User: The target is a nitroreductase domain-containing protein: MEFEKVLIQNHPCERFMDVKLTNAQIESVVKAGQSAPILDDLRENFHIAVIRSERALHLLRDSKKEIPEDLVEEMTAGGPVYFIVSVKDHKLAKESIYLYAGIIMGNMQLQATSIFLGYNFASEQKKVELIDTLELKEKLGIPAEFEPVQILKVGYTEEDIKNRKISHGEVFTKIIS
The starting antibody Fv is: VH: QVQLVQSGAEVKKPGSSVKVSCKASGGSINEYAISWVRQAPGQGLEWMGWIMPFSGATNYAQKFQGRVIITADESSNTAYMELNSLKSEDTAVYYCAKNGLSLSQGAGRISYNPEHIWGQGTMVTVSS VL: DIVLTQTPLSLPVSLGDQASISCRSSQSLLYSNGNTYLHWYLQKPGQSPKLLIYKVSNRASGVPDRFSGSGSGTDFTLKISRVEAEDLGVYFCSQRDRSLRLTFGAGTKLELK
Where do they meet?

Expert: The structures and binding outcomes here are all computer predictions, not measurements. Numbering is sequential along each chain. Heavy CDR3 lies along target Phe116 and the target loop from Tyr156 to Ile161, while heavy CDR2 meets target Val19, Phe116 and Tyr156. Light Asn33, Tyr37 and Arg96 hold target Glu158, and light CDR3 covers target Met17 to Val19.

User: What does heavy S55D do?

Expert: Heavy Ser55, in CDR2, hydrogen bonds to target Tyr156. With aspartate, computed binding goes up, making this variant the incumbent, the design that further mutations build on. Asp55 bonds to both target Tyr156 and Gln25, probably because its two carboxylate oxygens can serve two donors. Elsewhere, heavy Gln105 gains bonds to target Asp160 and Ile161, while heavy Phe54 leaves target Phe116.

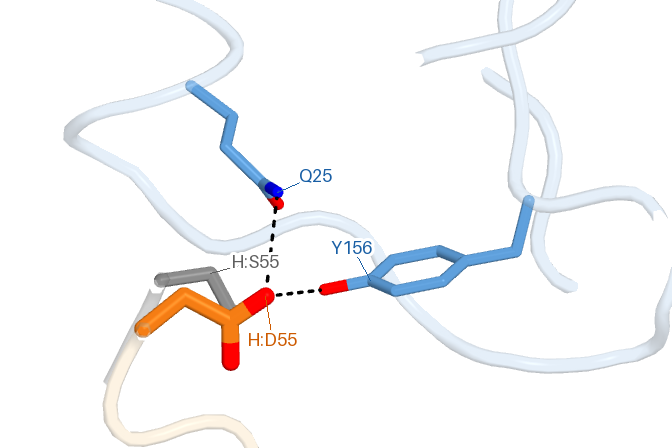
Heavy S55D, with the old side chain gray, the new one orange, and target Gln25 and Tyr156 blue. In every panel, a dashed line is a polar contact in that particular model; the text goes by what most predictions agree on, which may be fewer bonds.

User: And heavy Q105E?

Expert: Heavy Gln105, in CDR3, bonds to target Asp160 and the Ile161 backbone. The mutation is predicted to impair binding severely. No reliable pose emerges, but a negative charge beside Asp160 would plausibly be repelled.

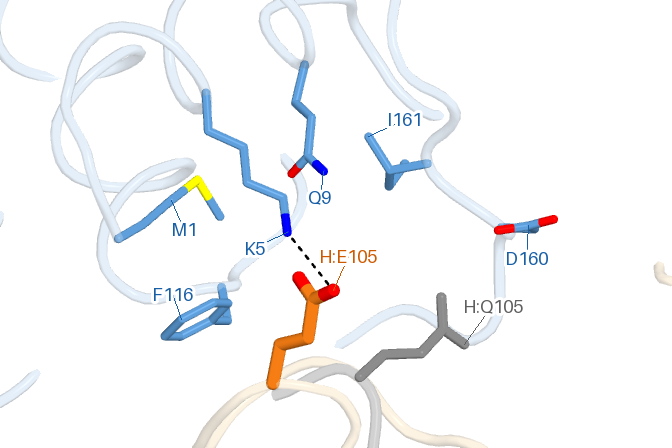
Heavy Q105E with target residues including Phe116, Asp160 and Ile161.

User: What about heavy A57N/Y112F with light Y31W?

Expert: Heavy Ala57, in CDR2, only grazes target Thr22 and Tyr156, and neither tyrosine has a lasting target contact. Computed binding goes up sharply, and all three mutations enter the incumbent. Heavy Asn57 rests on target Thr22 and bonds to Tyr156 and the Lys20 backbone, a bridge suited to an amide that both donates and accepts. Light Trp31 meets target Met17, light Arg98 gains a salt bridge to target Asp18, and heavy Phe112 stays unengaged. No single mutation can be given the credit.

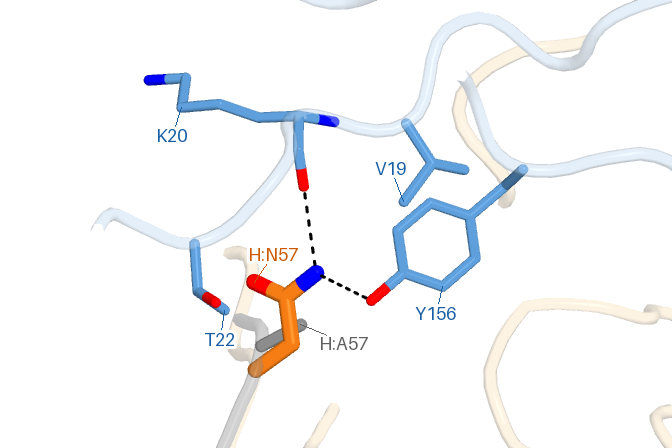
Heavy A57N with target Val19, Lys20, Thr22 and Tyr156.

User: How does heavy R109A fare?

Expert: Heavy Arg109, in CDR3, bonds to the target backbone at Phe116, Leu117 and Glu159, and lies against Phe116, Thr157 and Ile161. Computed binding goes down. Alanine only skims the site, presumably lacking the reach and donors to tie the two target loops together.

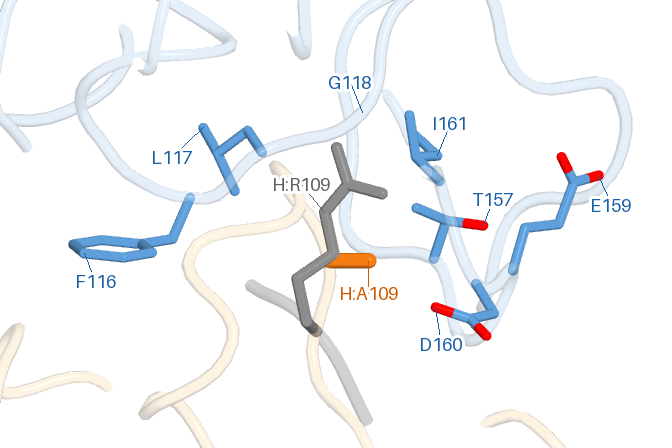
Heavy R109A with target residues including Phe116, Leu117 and Glu159.

User: And heavy M52Y?

Expert: Heavy Met52, in CDR2, sits against target Tyr156. Tyrosine here is predicted to impair binding. It finds no stable contact, suggesting that a rigid ring cannot settle where flexible methionine does.

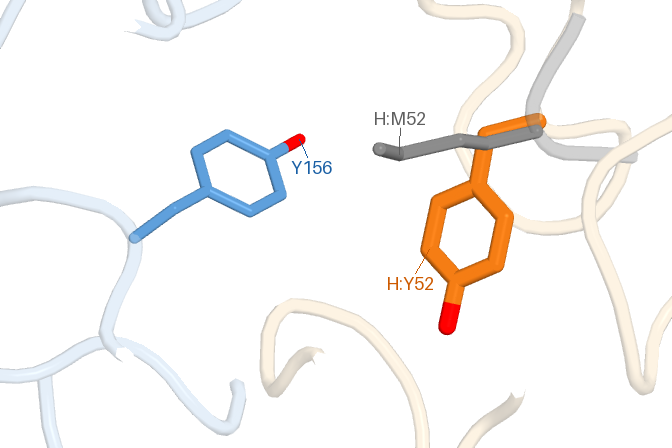
Heavy M52Y with target Tyr156.

User: What happens with heavy W50Y/A107V?

Expert: Heavy Trp50, in CDR2, covers target Val19, while heavy Ala107, in CDR3, brushes target Phe116 and Tyr156. Computed binding is about level, so the incumbent stays. Both new residues touch the target only lightly. Heavy Asn57 and Thr58 gain bonds to target Lys20, perhaps offsetting the reduced packing and a lost bond from light Ser99 to target Asp18.

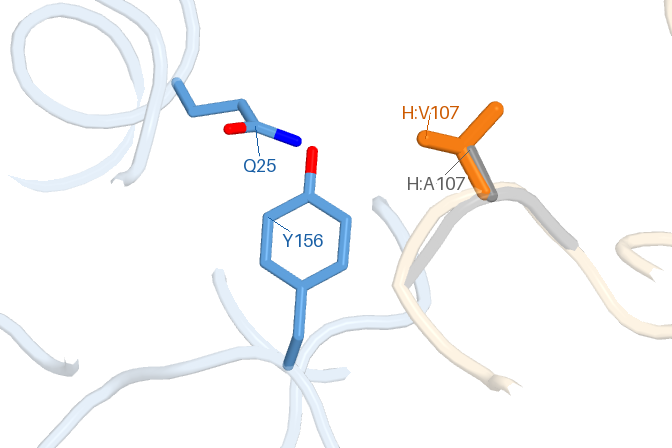
Heavy A107V with target Gln25 and Tyr156.

User: And heavy I110Y with light R98I?

Expert: Both are CDR3 positions. Heavy Ile110 contacts target Tyr156 and pairs backbones with Thr157. Light Arg98 bonds to the target backbone at Phe16 and Asp18, and forms the Asp18 salt bridge. Predicted binding hardly changes, and neither mutation is kept. Heavy Tyr110 retains the Tyr156 contact without the Thr157 bond, while light Ile98 keeps only the packing and backbone bond with Asp18. New packing by heavy Leu101 and Leu103 may compensate.

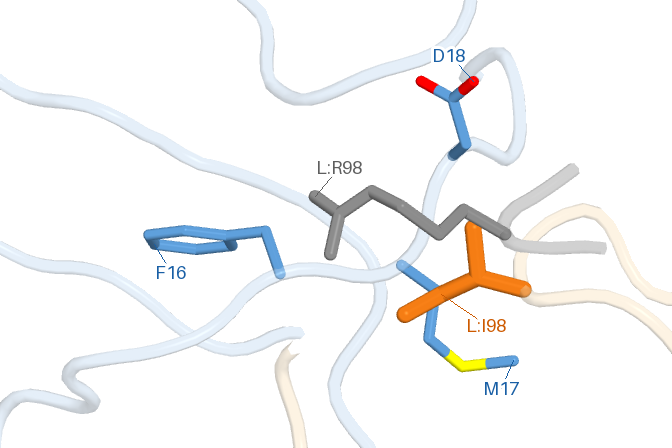
Light R98I with target Phe16, Met17 and Asp18.

User: What does heavy A107T do?

Expert: Heavy Ala107 has just its faint contacts with target Phe116 and Tyr156. With threonine, computed binding goes down. It lies against target Gln9 and Ile161 instead, and heavy Gln105 and Gly108 lose their target hydrogen bonds. Since similarly sized valine is tolerated alongside heavy W50Y, the hydroxyl may matter more than the bulk.

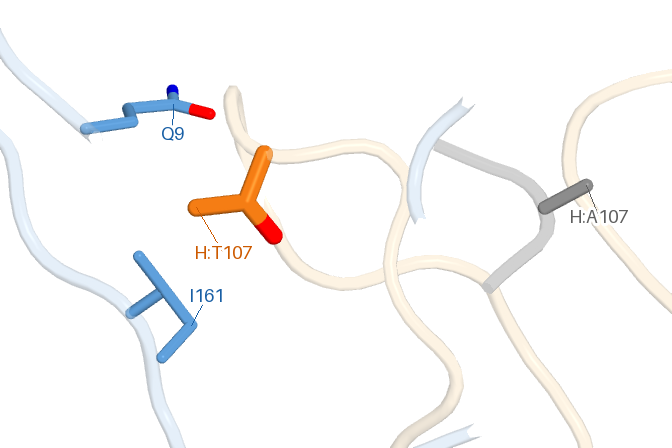
Heavy A107T with target Gln9 and Ile161, the old binder laid onto the new pose.

User: How about heavy R109T?

Expert: Heavy Arg109 makes its backbone bonds to target Phe116, Leu117 and Glu159. This variant is predicted to impair binding. Threonine manages only glancing contacts, so a short polar side chain apparently cannot span the gap.

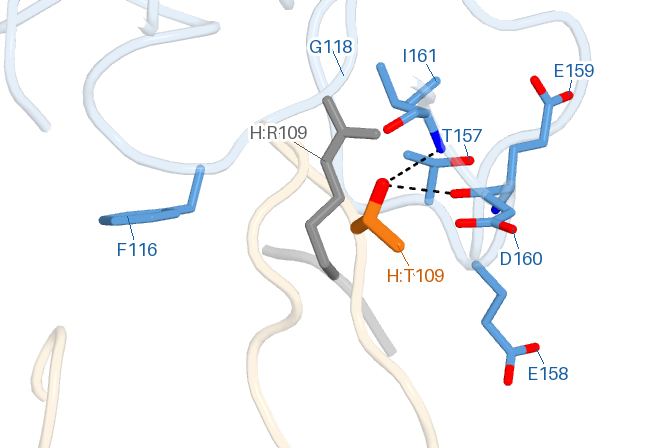
Heavy R109T with target residues including Phe116, Thr157 and Glu159.

User: And light S99M?

Expert: Light Ser99, in CDR3, rests on target Asp18 and bonds to its backbone. Computed binding goes down. Methionine keeps the packing but loses the bond, probably for want of a hydroxyl, and heavy Arg109 loses its bonds to target Phe116 and Leu117.

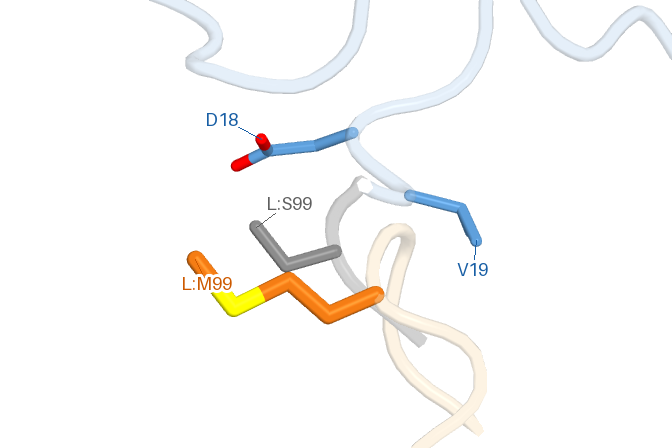
Light S99M with target Asp18 and Val19.

User: What comes of heavy F54D/R109S?

Expert: Heavy Phe54, in CDR2, has no persistent contact in the incumbent, while heavy Arg109 links the target's Phe116 and Glu159 loops. Computed binding goes down steeply. Heavy Ser109 hardly reaches the target, and heavy Asp54 finds no partner. Losing arginine likely contributes, but the contacts do not explain why the drop is so large.

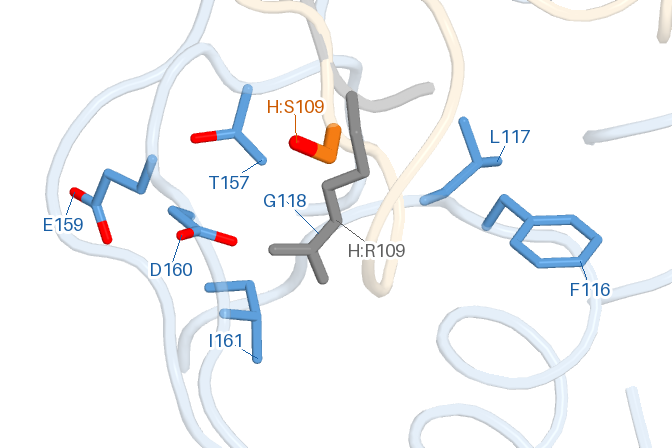
Heavy R109S with target residues including Phe116, Glu159 and Asp160.

User: And heavy R109N with light L100V?

Expert: Heavy Arg109 spans those same loops, and light Leu100, in CDR3, nestles against target Met17 and Val19. The pair is predicted to impair binding. The pose shifts, with heavy Asn109 contacting only target Thr157 and light Val100 scarcely meeting the leucine's partners. Both may be too short, though their effects cannot be separated.

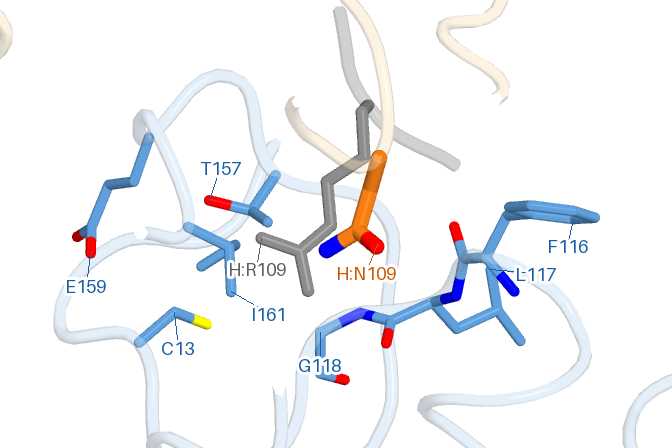
Heavy R109N with target residues including Phe116, Thr157 and Ile161.

User: What about heavy F54Y with light R98N?

Expert: Heavy Phe54 lacks a steady partner, while light Arg98 holds the target Phe16 backbone and Asp18. Computed binding goes up, and this variant becomes the incumbent. Light Asn98 preserves the backbone bonds, trades the Asp18 salt bridge for a hydrogen bond, and adds packing against target Met17. A compact amide seems to fit this loop well. Heavy Tyr54 makes no lasting contact, although an indirect contribution remains possible.

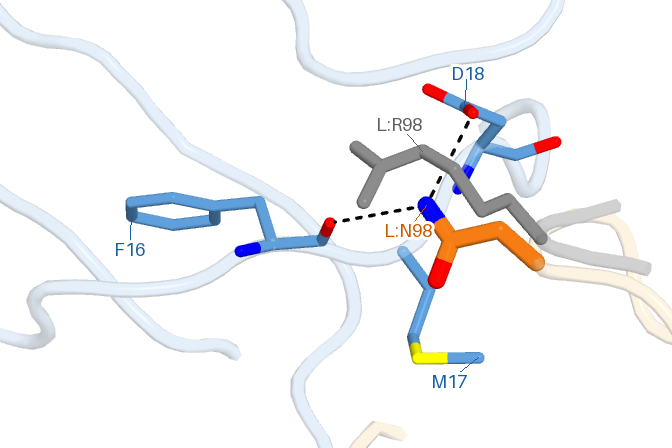
Light R98N with target Phe16, Met17 and Asp18.

User: How does heavy N57P with light N33D fare?

Expert: Heavy Asn57 bridges target Lys20 and Tyr156, and light Asn33, in CDR1, bonds to target Glu158. Together the mutations are predicted to impair binding greatly. In a shifted pose, heavy Pro57 touches target Thr22 and Tyr156 without hydrogen bonds, and heavy Asp55 loses its bonds too. Light Asp33 meets target Arg15 but sits near negatively charged Glu158. Lost bonds and repulsion could both contribute.

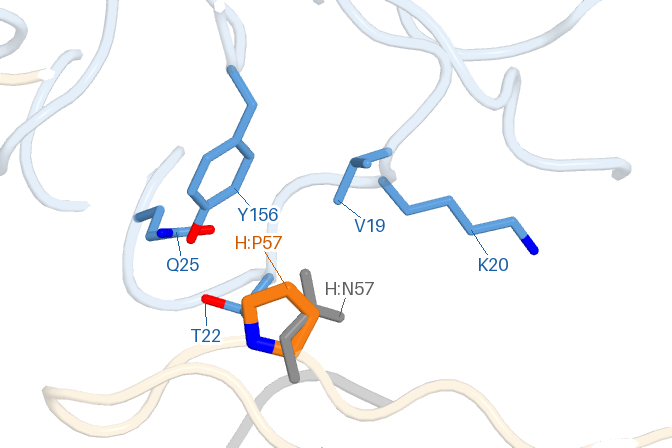
Heavy N57P with target residues including Lys20, Thr22 and Tyr156.

User: And heavy N57Q?

Expert: Heavy Asn57 rests on target Thr22 while bonding to Lys20 and Tyr156. Computed binding goes far down. Glutamine keeps the Lys20 backbone bond but loses Tyr156, as do heavy Met52 and Asp55. One extra methylene apparently disturbs the fit of the surrounding CDR2 loop.

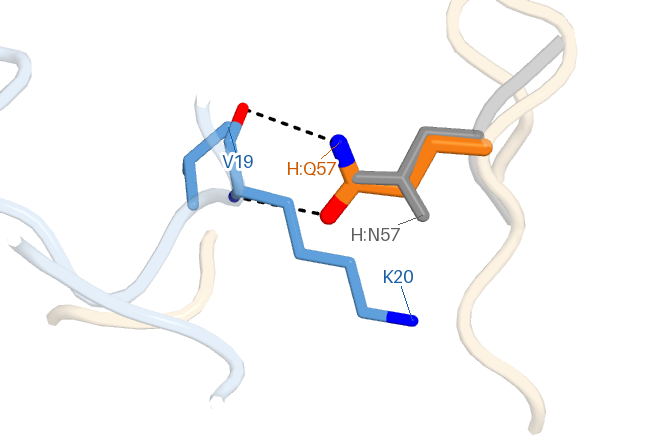
Heavy N57Q with target Val19 and Lys20, the old binder laid onto the new pose.

User: Which design comes out best overall?

Expert: The one carrying heavy F54Y/S55D/A57N/Y112F and light Y31W/R98N, whose computed binding is far above the starting level: VH: QVQLVQSGAEVKKPGSSVKVSCKASGGSINEYAISWVRQAPGQGLEWMGWIMPYDGNTNYAQKFQGRVIITADESSNTAYMELNSLKSEDTAVYYCAKNGLSLSQGAGRISFNPEHIWGQGTMVTVSS VL: DIVLTQTPLSLPVSLGDQASISCRSSQSLLWSNGNTYLHWYLQKPGQSPKLLIYKVSNRASGVPDRFSGSGSGTDFTLKISRVEAEDLGVYFCSQRDNSLRLTFGAGTKLELK

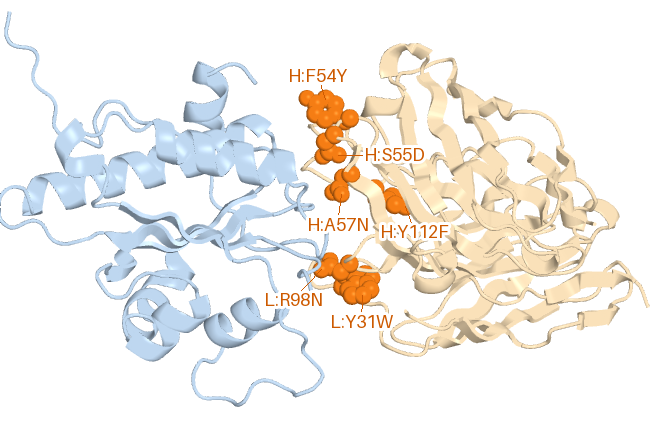
The final complex, with the target pale blue, the binder pale orange and the mutated side chains as orange spheres.

User: What does this target want from a binder?

Expert: The predictions favor hydrogen bonding groups with just the right reach, often to the target's backbone. In heavy CDR2, that means aspartate at 55 and asparagine at 57, with flexible methionine at 52, all around target Tyr156. In heavy CDR3, they favor long arginine at 109 and neutral glutamine at 105, with Gly108 and Ile110 pairing backbones with target Thr157.

On the light chain, the favored design keeps the donors Asn33, Tyr37 and Arg96 around target Glu158. Small polar Asn98 and Ser99 and hydrophobic Leu100 cover target Phe16 to Val19, and a positive charge at light 98 appears unnecessary.

The predictions argue against acidic groups beside target Asp160 and probably Glu158, shorter side chains at heavy 109, and glutamine's extra length at heavy 57. They also disfavor tyrosine at heavy 52, threonine at heavy 107 and methionine at light 99.